Student: How does an antibody grip a surface where greasy side chains lie right beside charged ones? That is the problem at this site on a DUF3168 domain-containing protein from Vibrio.

The target sequence is: MNLEQALNAWLTTLTGLDCYWLKRPEKADNAVVYRCITPGVIPGNLRKTGIREDVYSLTVYHHDPDAGKQLANDIVDKLHEFNGVLNEGTASGYRIQLATLNGGFDQWLENEINPIYQFNLDFVIIH

The starting antibody Fv is: VH: EVQLVQSGAEVKKPGSSVKVSCKASGYTFNSHYISWVRQAPGQGLEWMGEIDAYHSAAYYAQKFQGRVTITADESTSTAYMELSSLRSEDTAVYYCARPLTSPTSLDYWGQGTLVTVSS VL: NFMLTQPHSVSESPGKTVTISCTRSSGSIGLYYVQWYQQRPGSAPTTVIYRDSNRLSGVPDRFSGSIDSSSNSASLTISGLKTEDEADYYCQSVDGGTSSKVFGGGTKLTVL

Backbone model:
Amino acid sequence: MNLEQALNAWLTTLTGLDCYWLKRPEKADNAVVYRCITPGVIPGNLRKTGIREDVYSLTVYHHDPDAGKQLANDIVDKLHEFNGVLNEGTASGYRIQLATLNGGFDQWLENEINPIYQFNLDFVIIH
Amino acid sequence: EVQLVQSGAEVKKPGSSVKVSCKASGYTFNSHYISWVRQAPGQGLEWMGEIDAYHSAAYYAQKFQGRVTITADESTSTAYMELSSLRSEDTAVYYCARPLTSPTSLDYWGQGTLVTVSS
Amino acid sequence: NFMLTQPHSVSESPGKTVTISCTRSSGSIGLYYVQWYQQRPGSAPTTVIYRDSNRLSGVPDRFSGSIDSSSNSASLTISGLKTEDEADYYCQSVDGGTSSKVFGGGTKLTVL
Repeated sequence: MNLEQALNAWLTTLTGLDCYWLKRPEKADNAVVYRCITPGVIPGNLRKTGIREDVYSLTVYHHDPDAGKQLANDIVDKLHEFNGVLNEGTASGYRIQLATLNGGFDQWLENEINPIYQFNLDFVIIH
Repeated sequence: EVQLVQSGAEVKKPGSSVKVSCKASGYTFNSHYISWVRQAPGQGLEWMGEIDAYHSAAYYAQKFQGRVTITADESTSTAYMELSSLRSEDTAVYYCARPLTSPTSLDYWGQGTLVTVSS
Repeated sequence: NFMLTQPHSVSESPGKTVTISCTRSSGSIGLYYVQWYQQRPGSAPTTVIYRDSNRLSGVPDRFSGSIDSSSNSASLTISGLKTEDEADYYCQSVDGGTSSKVFGGGTKLTVL
């Protein structure tokens, strides 16, 4: 079990949206996309501690900007300052030492016929 | 206005099956999951499962896995719950419900369907 | 795979305050929202609290919800009790692994 799998399970349950690692399908639809924007550990650093400090970008895409903003707020409300096991008691369980909101942005995609709004959240995840 | 209207009360014998319908109106039918919840006389609420009509996928509580089938017919905006191998302890009011404000909540409820299982 | 445990019954006098607890047996209660439902005899449940602490439209402000992470529990607090508050109350949350909805066992509130 890795953090991306745990985030997928947690985000899907919390938001009710399809959740994608790295990018959403080209069809515009409501979704959550998440990715690590910090590079992985290089081989020379494998002998360091097992603790990681990664920054994850979580983006809510929604055609209704009020609904999209509320779901982004739900993610912050539940994940900011979280310490414990995501999905504890399931096969998707994954320990997080601390998750902290460290920025984000709101914007819209330019397709004026069927616009989609995005709400980005950057979390620092110590795991 | 959102409404969930269920089929009428039923009396069943042990070992038979029951299929309860839930007709939805006032919204785009496949835009929300529909859950099924039961309540035995004098007892609490028990979630049985739900259907995502948009993806044609049903999800079931472990207790009911193998005995319950939840389906939907988008053309009639109707969800169905079928419970097989009925026992006397399946006597209950069966509700359908859907969320409104939170995707994890159940805010619109059908009127309930009493199913009585007796010999 | 968890349970939500509520007291079976609580009672209190009109005008007083009652708190109904809802304790989650495994996994953090703070990971997913808790809802509270009121049910009168012969009727379907109705939502009073959603997203841990928000009142549904039309619910009096004497109803409030809260989360206590240290005891892994949620609470429904009803102040200024009225006889019309006499009902069964259920908490509800979700299982993150299966997306199953889970109800507490229910609490019968008697207003004496």

Tutor: It has to cover the nonpolar patch while giving nearby charges suitable partners. All structures and binding changes here are computed, not measured. Numbering runs sequentially along each chain, and each trial is compared with the working design, the best so far.

Student: What comes of pairing heavy-chain Pro103Leu with light-chain Tyr32Glu?

Tutor: Predicted affinity falls sharply. In the starting design, Pro103 in CDR-H3 rests against target Thr15, while Tyr32 in CDR-L1 covers target Trp10, Thr13 and Leu14 and hydrogen-bonds to Asn87. The variant has no reliable pose. A carboxylate may be costly on that largely nonpolar patch, but either edit could be responsible.

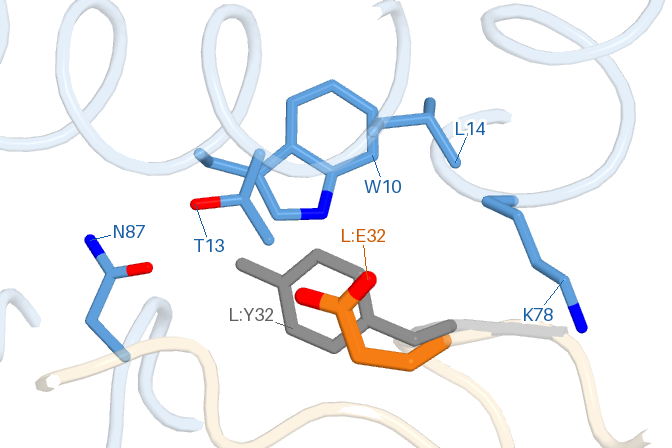
Light-chain Tyr32Glu is laid onto the earlier pose near target Trp10, Leu14 and Asn87, with the old side chain gray, the new one orange and target residues blue. Each close-up shows one of several predicted models, with close polar atoms joined by dashes; the text follows the consensus of the predictions, so the two can differ.

Student: And heavy-chain Pro103Tyr alone?

Tutor: It is predicted to bind far more weakly, and the model cannot place the antibody with confidence. A rigid aromatic ring may fit poorly where proline meets target Thr15, or it may reshape the loop.

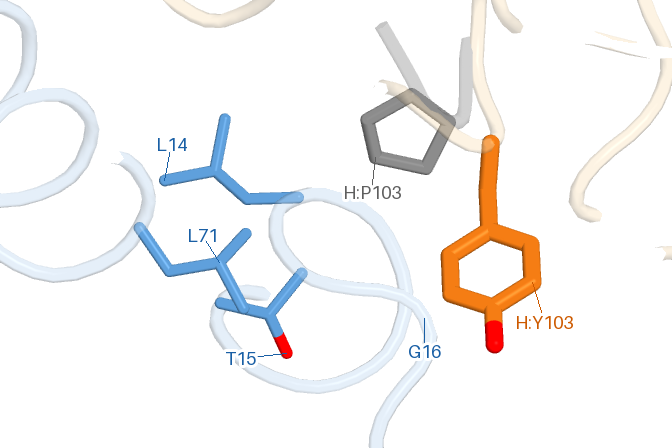
Heavy-chain Pro103Tyr is shown with target Leu14, Thr15, Gly16 and Leu71.

Student: What about heavy-chain Pro103Ser with light-chain Gly96Leu?

Tutor: That variant is much less likely to bind, by the model. It alters both the proline against target Thr15 and a CDR-L3 glycine with a backbone hydrogen bond to target Thr13. Proline restricts a backbone and glycine permits unusual turns, so either loop might change shape, though no dependable pose shows this.

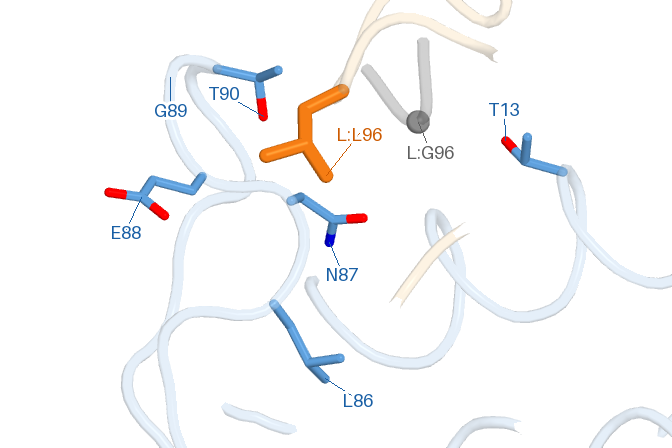
Light-chain Gly96Leu is overlaid on the earlier pose beside target Thr13, Asn87 and Glu88.

Student: How do light-chain Leu31Tyr and Ser99Gln fare?

Tutor: Together they are predicted to weaken binding greatly, so the starting design stays. Leu31 in CDR-L1 nestles among target Trp10, Phe82 and Leu86, with a backbone hydrogen bond to Trp10, whereas Ser99 in CDR-L3 only grazes target Thr13. I suspect tyrosine crowds the hydrophobic cluster, but the new pose is uncertain and the edits are not separated.

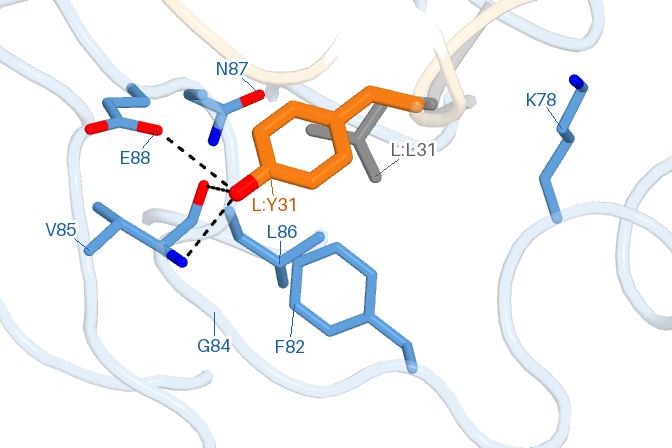
Light-chain Leu31Tyr appears with target Lys78, Phe82 and Leu86.

Student: What does heavy-chain Tyr54Lys do?

Tutor: It is predicted to strengthen binding, and it enters the working design. The tyrosine in CDR-H2 has no steady partner, while lysine forms a salt bridge with Asp29 in a target loop. The gain plausibly comes from pairing opposite charges without giving up an existing contact.

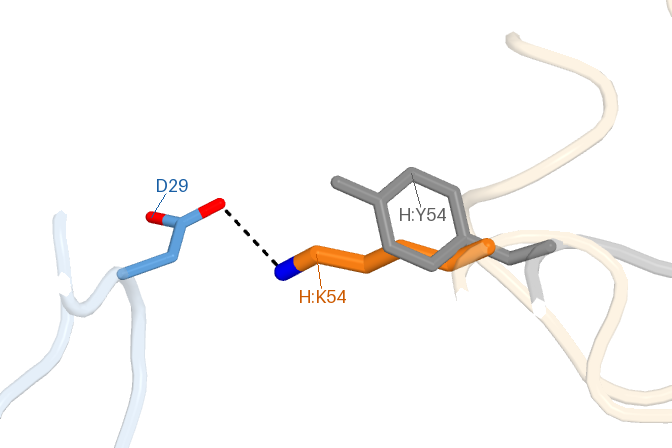
Heavy-chain Tyr54Lys is shown with target Asp29.

Student: And heavy-chain Pro103Arg?

Tutor: Predicted affinity rises, so arginine is carried forward. In the working design, proline touches target Thr15 and Gly16; arginine keeps only Gly16 and forms no salt bridge. Heavy-chain Thr101 gains contact with target Ala67, but heavy-chain His55 loses its hydrogen bond to target Asp18, and light-chain Leu31 and Tyr33 lose their packing against target Trp10 and Leu14, respectively. These contacts do not explain the gain. Still, size alone cannot account for the tyrosine result here.

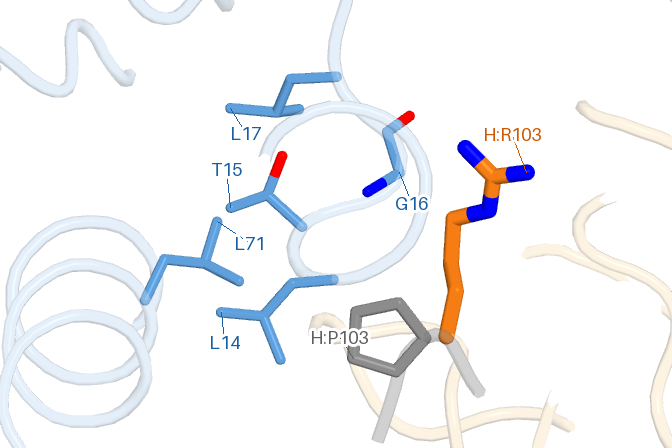
Heavy-chain Pro103Arg is drawn beside target Thr15, Gly16 and Leu71.

Student: What happens with heavy-chain Arg103Phe plus light-chain Leu31Tyr?

Tutor: By the model, binding becomes far less likely, and neither edit is kept. Aromatic rings replace the arginine against target Gly16 and the leucine against target Phe82 and Leu86, and no trustworthy pose emerges. Both edits echo earlier losses, so neither can take sole blame.

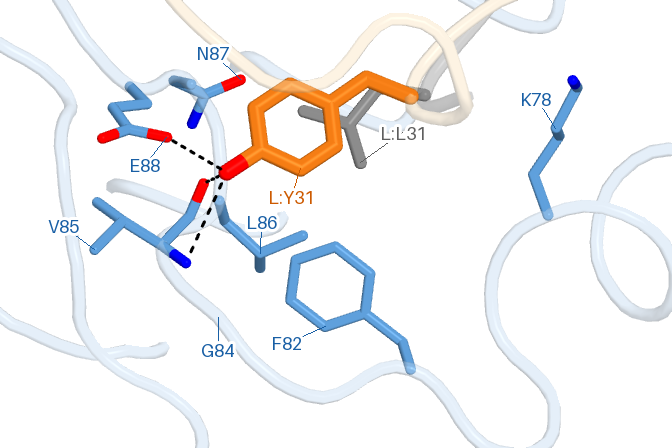
Light-chain Leu31Tyr is pictured near target Phe82, Val85 and Leu86.

Student: How about heavy-chain Arg103Pro with light-chain Tyr32Ile?

Tutor: This variant is predicted to bind more tightly and becomes the working design. Proline again meets target Thr15 and Gly16, the contacts lost with arginine return, and the one to target Ala67 goes. Isoleucine keeps target Thr13 and Leu14 but gives up tyrosine's contacts with Trp10 and Asn87.

Only Tyr32Ile separates this design from the one that first carries heavy-chain Lys54, which it outranks, so isoleucine appears helpful in itself. A compact, branched hydrocarbon may sit better against this target helix.

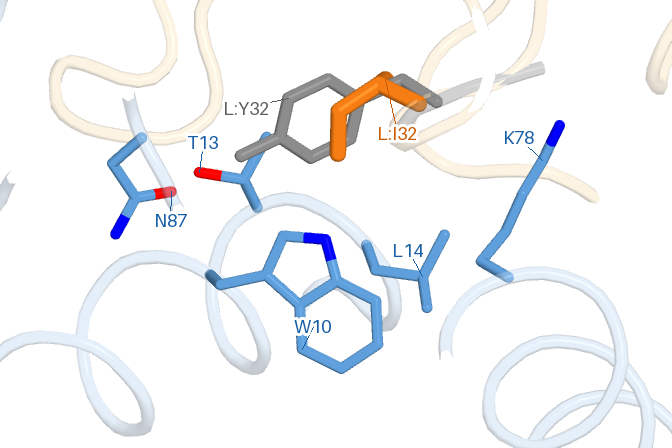
Light-chain Tyr32Ile is shown with target Trp10, Thr13, Leu14 and Asn87.

Student: What follows from light-chain Gly27Asp and Ile32Leu?

Tutor: Predicted affinity falls, and both are dropped. Gly27 in CDR-L1 only brushes target Glu88. Aspartate lies against target Asn87 and Glu88 and hydrogen-bonds to the Glu88 backbone, but brings two negative charges close together. Leucine keeps target Thr13 and Leu14 and adds Trp10. Repulsion may outweigh the added contacts, or leucine's shape may suit the site less well.

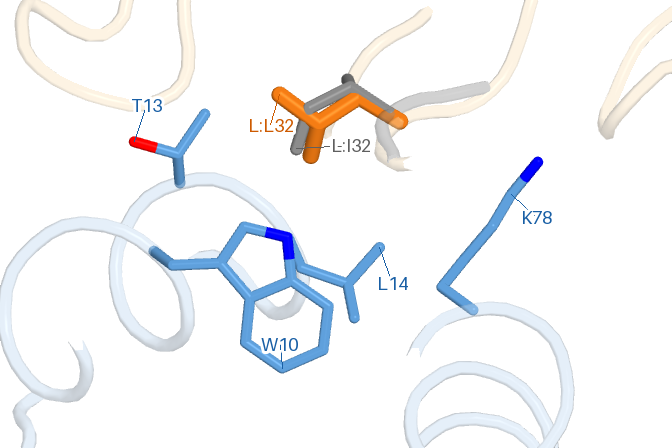
Light-chain Ile32Leu appears beside target Trp10, Thr13 and Leu14.

Student: And light-chain Gly27Ser with Asp52Thr?

Tutor: The pair is predicted to weaken binding severely. Gly27 has little contact to lose, but Asp52 in CDR-L2 forms a salt bridge with target Lys78, despite lying near the like charge of target Asp77. Neutral threonine would remove attraction and repulsion alike. Losing the bridge is a plausible cause, although the variant's placement is unresolved and serine may contribute.

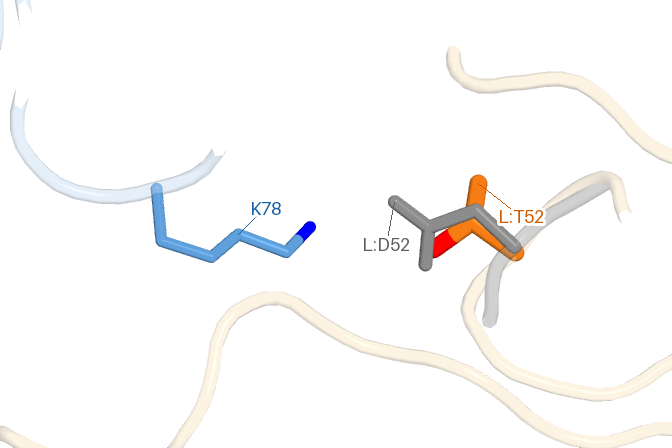
Light-chain Asp52Thr is superimposed on the earlier pose near target Lys78.

Student: What about light-chain Tyr33Gln with Gly96Tyr?

Tutor: Modelled affinity drops steeply. Tyr33 in CDR-L1 lies against target Leu14, Asp74 and Lys78 and hydrogen-bonds to Asp74 and Asp77, while Gly96 has its backbone bond to target Thr13. Glutamine lacks the broad ring, and tyrosine adds bulk where there was no side chain. Either could matter, and there is no reliable structure to consult.

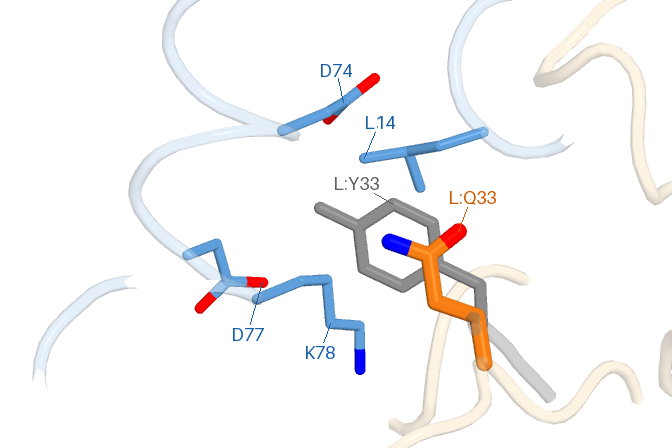
Light-chain Tyr33Gln is laid onto the earlier pose among target Leu14, Asp74, Asp77 and Lys78.

Student: How does light-chain Gly30Tyr do?

Tutor: It is far less likely to bind, by the model. Gly30 in CDR-L1 makes a backbone hydrogen bond to target Lys78, and the variant finds no convincing pose. Tyrosine has the same backbone atoms, so I infer that this spot needs glycine's small size or conformational freedom.

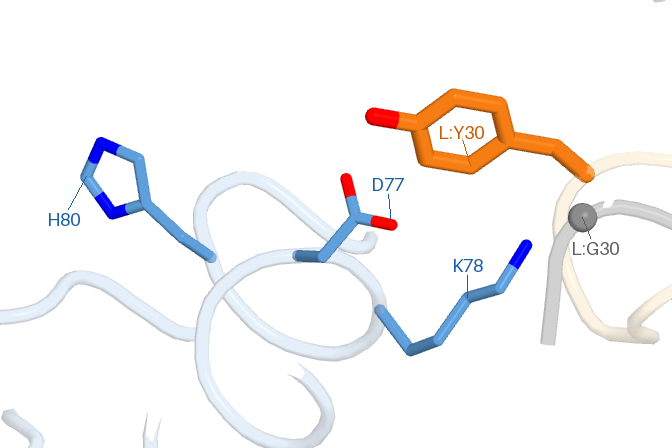
Light-chain Gly30Tyr is overlaid on the earlier pose near target Asp77, Lys78 and His80.

Student: And light-chain Tyr33Asn by itself?

Tutor: It is predicted to bind much more weakly, leaving the working design unchanged. Its contacts cannot be assigned reliably, but asparagine is probably too short to cover target Leu14 and Lys78 while reaching Asp74 and Asp77 as tyrosine does. This lone edit suggests that being able to hydrogen-bond is not enough here.

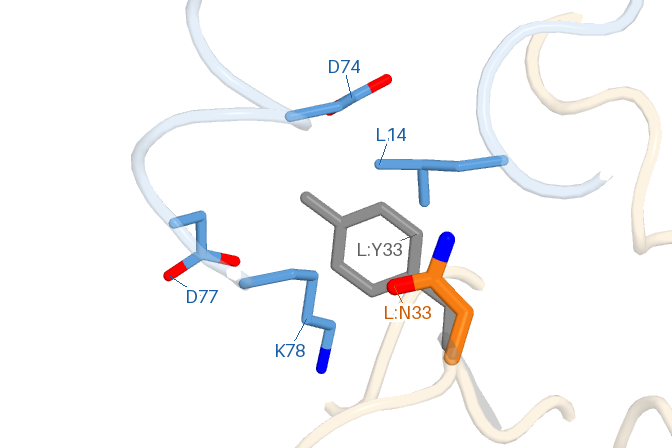
Light-chain Tyr33Asn is set onto the earlier pose with target Leu14, Asp74, Asp77 and Lys78.

Student: What do heavy-chain His55Lys and light-chain Val94Ser give?

Tutor: They are predicted to strengthen binding, and both are kept. In CDR-H2, histidine's hydrogen bond to target Asp18 becomes a salt bridge from lysine. In CDR-L3, valine presses against target Thr13, whereas serine scarcely reaches it. Light-chain Ile32 also gains contact with target Trp10. Lysine's more dependable positive charge is an appealing explanation, but the trial does not isolate it.

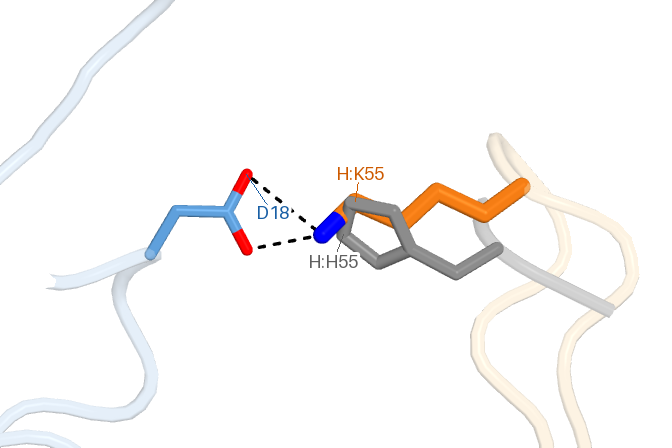
Heavy-chain His55Lys is shown with target Asp18.

Student: Which design is best overall?

Tutor: The one from that trial, which is predicted to bind far more tightly than the start and has a confidently modelled interface. It carries heavy-chain Tyr54Lys and His55Lys with light-chain Tyr32Ile and Val94Ser.

Its sequence is: VH: EVQLVQSGAEVKKPGSSVKVSCKASGYTFNSHYISWVRQAPGQGLEWMGEIDAKKSAAYYAQKFQGRVTITADESTSTAYMELSSLRSEDTAVYYCARPLTSPTSLDYWGQGTLVTVSS VL: NFMLTQPHSVSESPGKTVTISCTRSSGSIGLIYVQWYQQRPGSAPTTVIYRDSNRLSGVPDRFSGSIDSSSNSASLTISGLKTEDEADYYCQSSDGGTSSKVFGGGTKLTVL

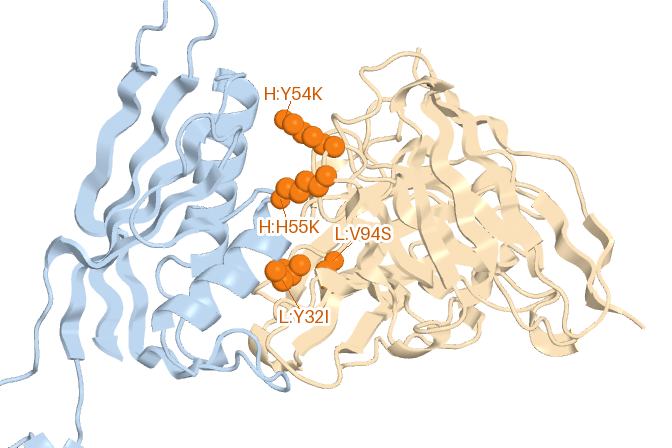
The whole final complex shows the target in pale blue and the binder in pale orange, with side chains that differ from the start as orange spheres.

Student: So what does this target want from a binder?

Tutor: The predictions favor a closely fitted light-chain CDR-L1: glycine at 30 for a backbone bond to target Lys78, leucine at 31 among target Trp10, Phe82 and Leu86, isoleucine at 32 against the helix bearing Thr13 and Leu14, and tyrosine at 33 to combine packing with hydrogen bonds to target Asp74 and Asp77. Light-chain Asp95 and Gly96 make backbone hydrogen bonds to target Thr13, and light-chain Ser99 hydrogen-bonds to it too. Heavy-chain Pro103 fits against target Thr15, Gly16 and Leu71, though arginine is also favored there in one background.

Around that center, they favor complementary charges: heavy-chain Lys54 and Lys55 opposite target Asp29 and Asp18, and light-chain Arg51 and Asp52 opposite target Asp74 and Lys78.

They disfavor tyrosine at light-chain 30 or heavy-chain 103, and a short polar side chain at light-chain 33. Less certainly, since the evidence comes from paired edits, they argue against light-chain acids at 27 or 32, extra bulk at 31 or 96, and losing the charge at 52.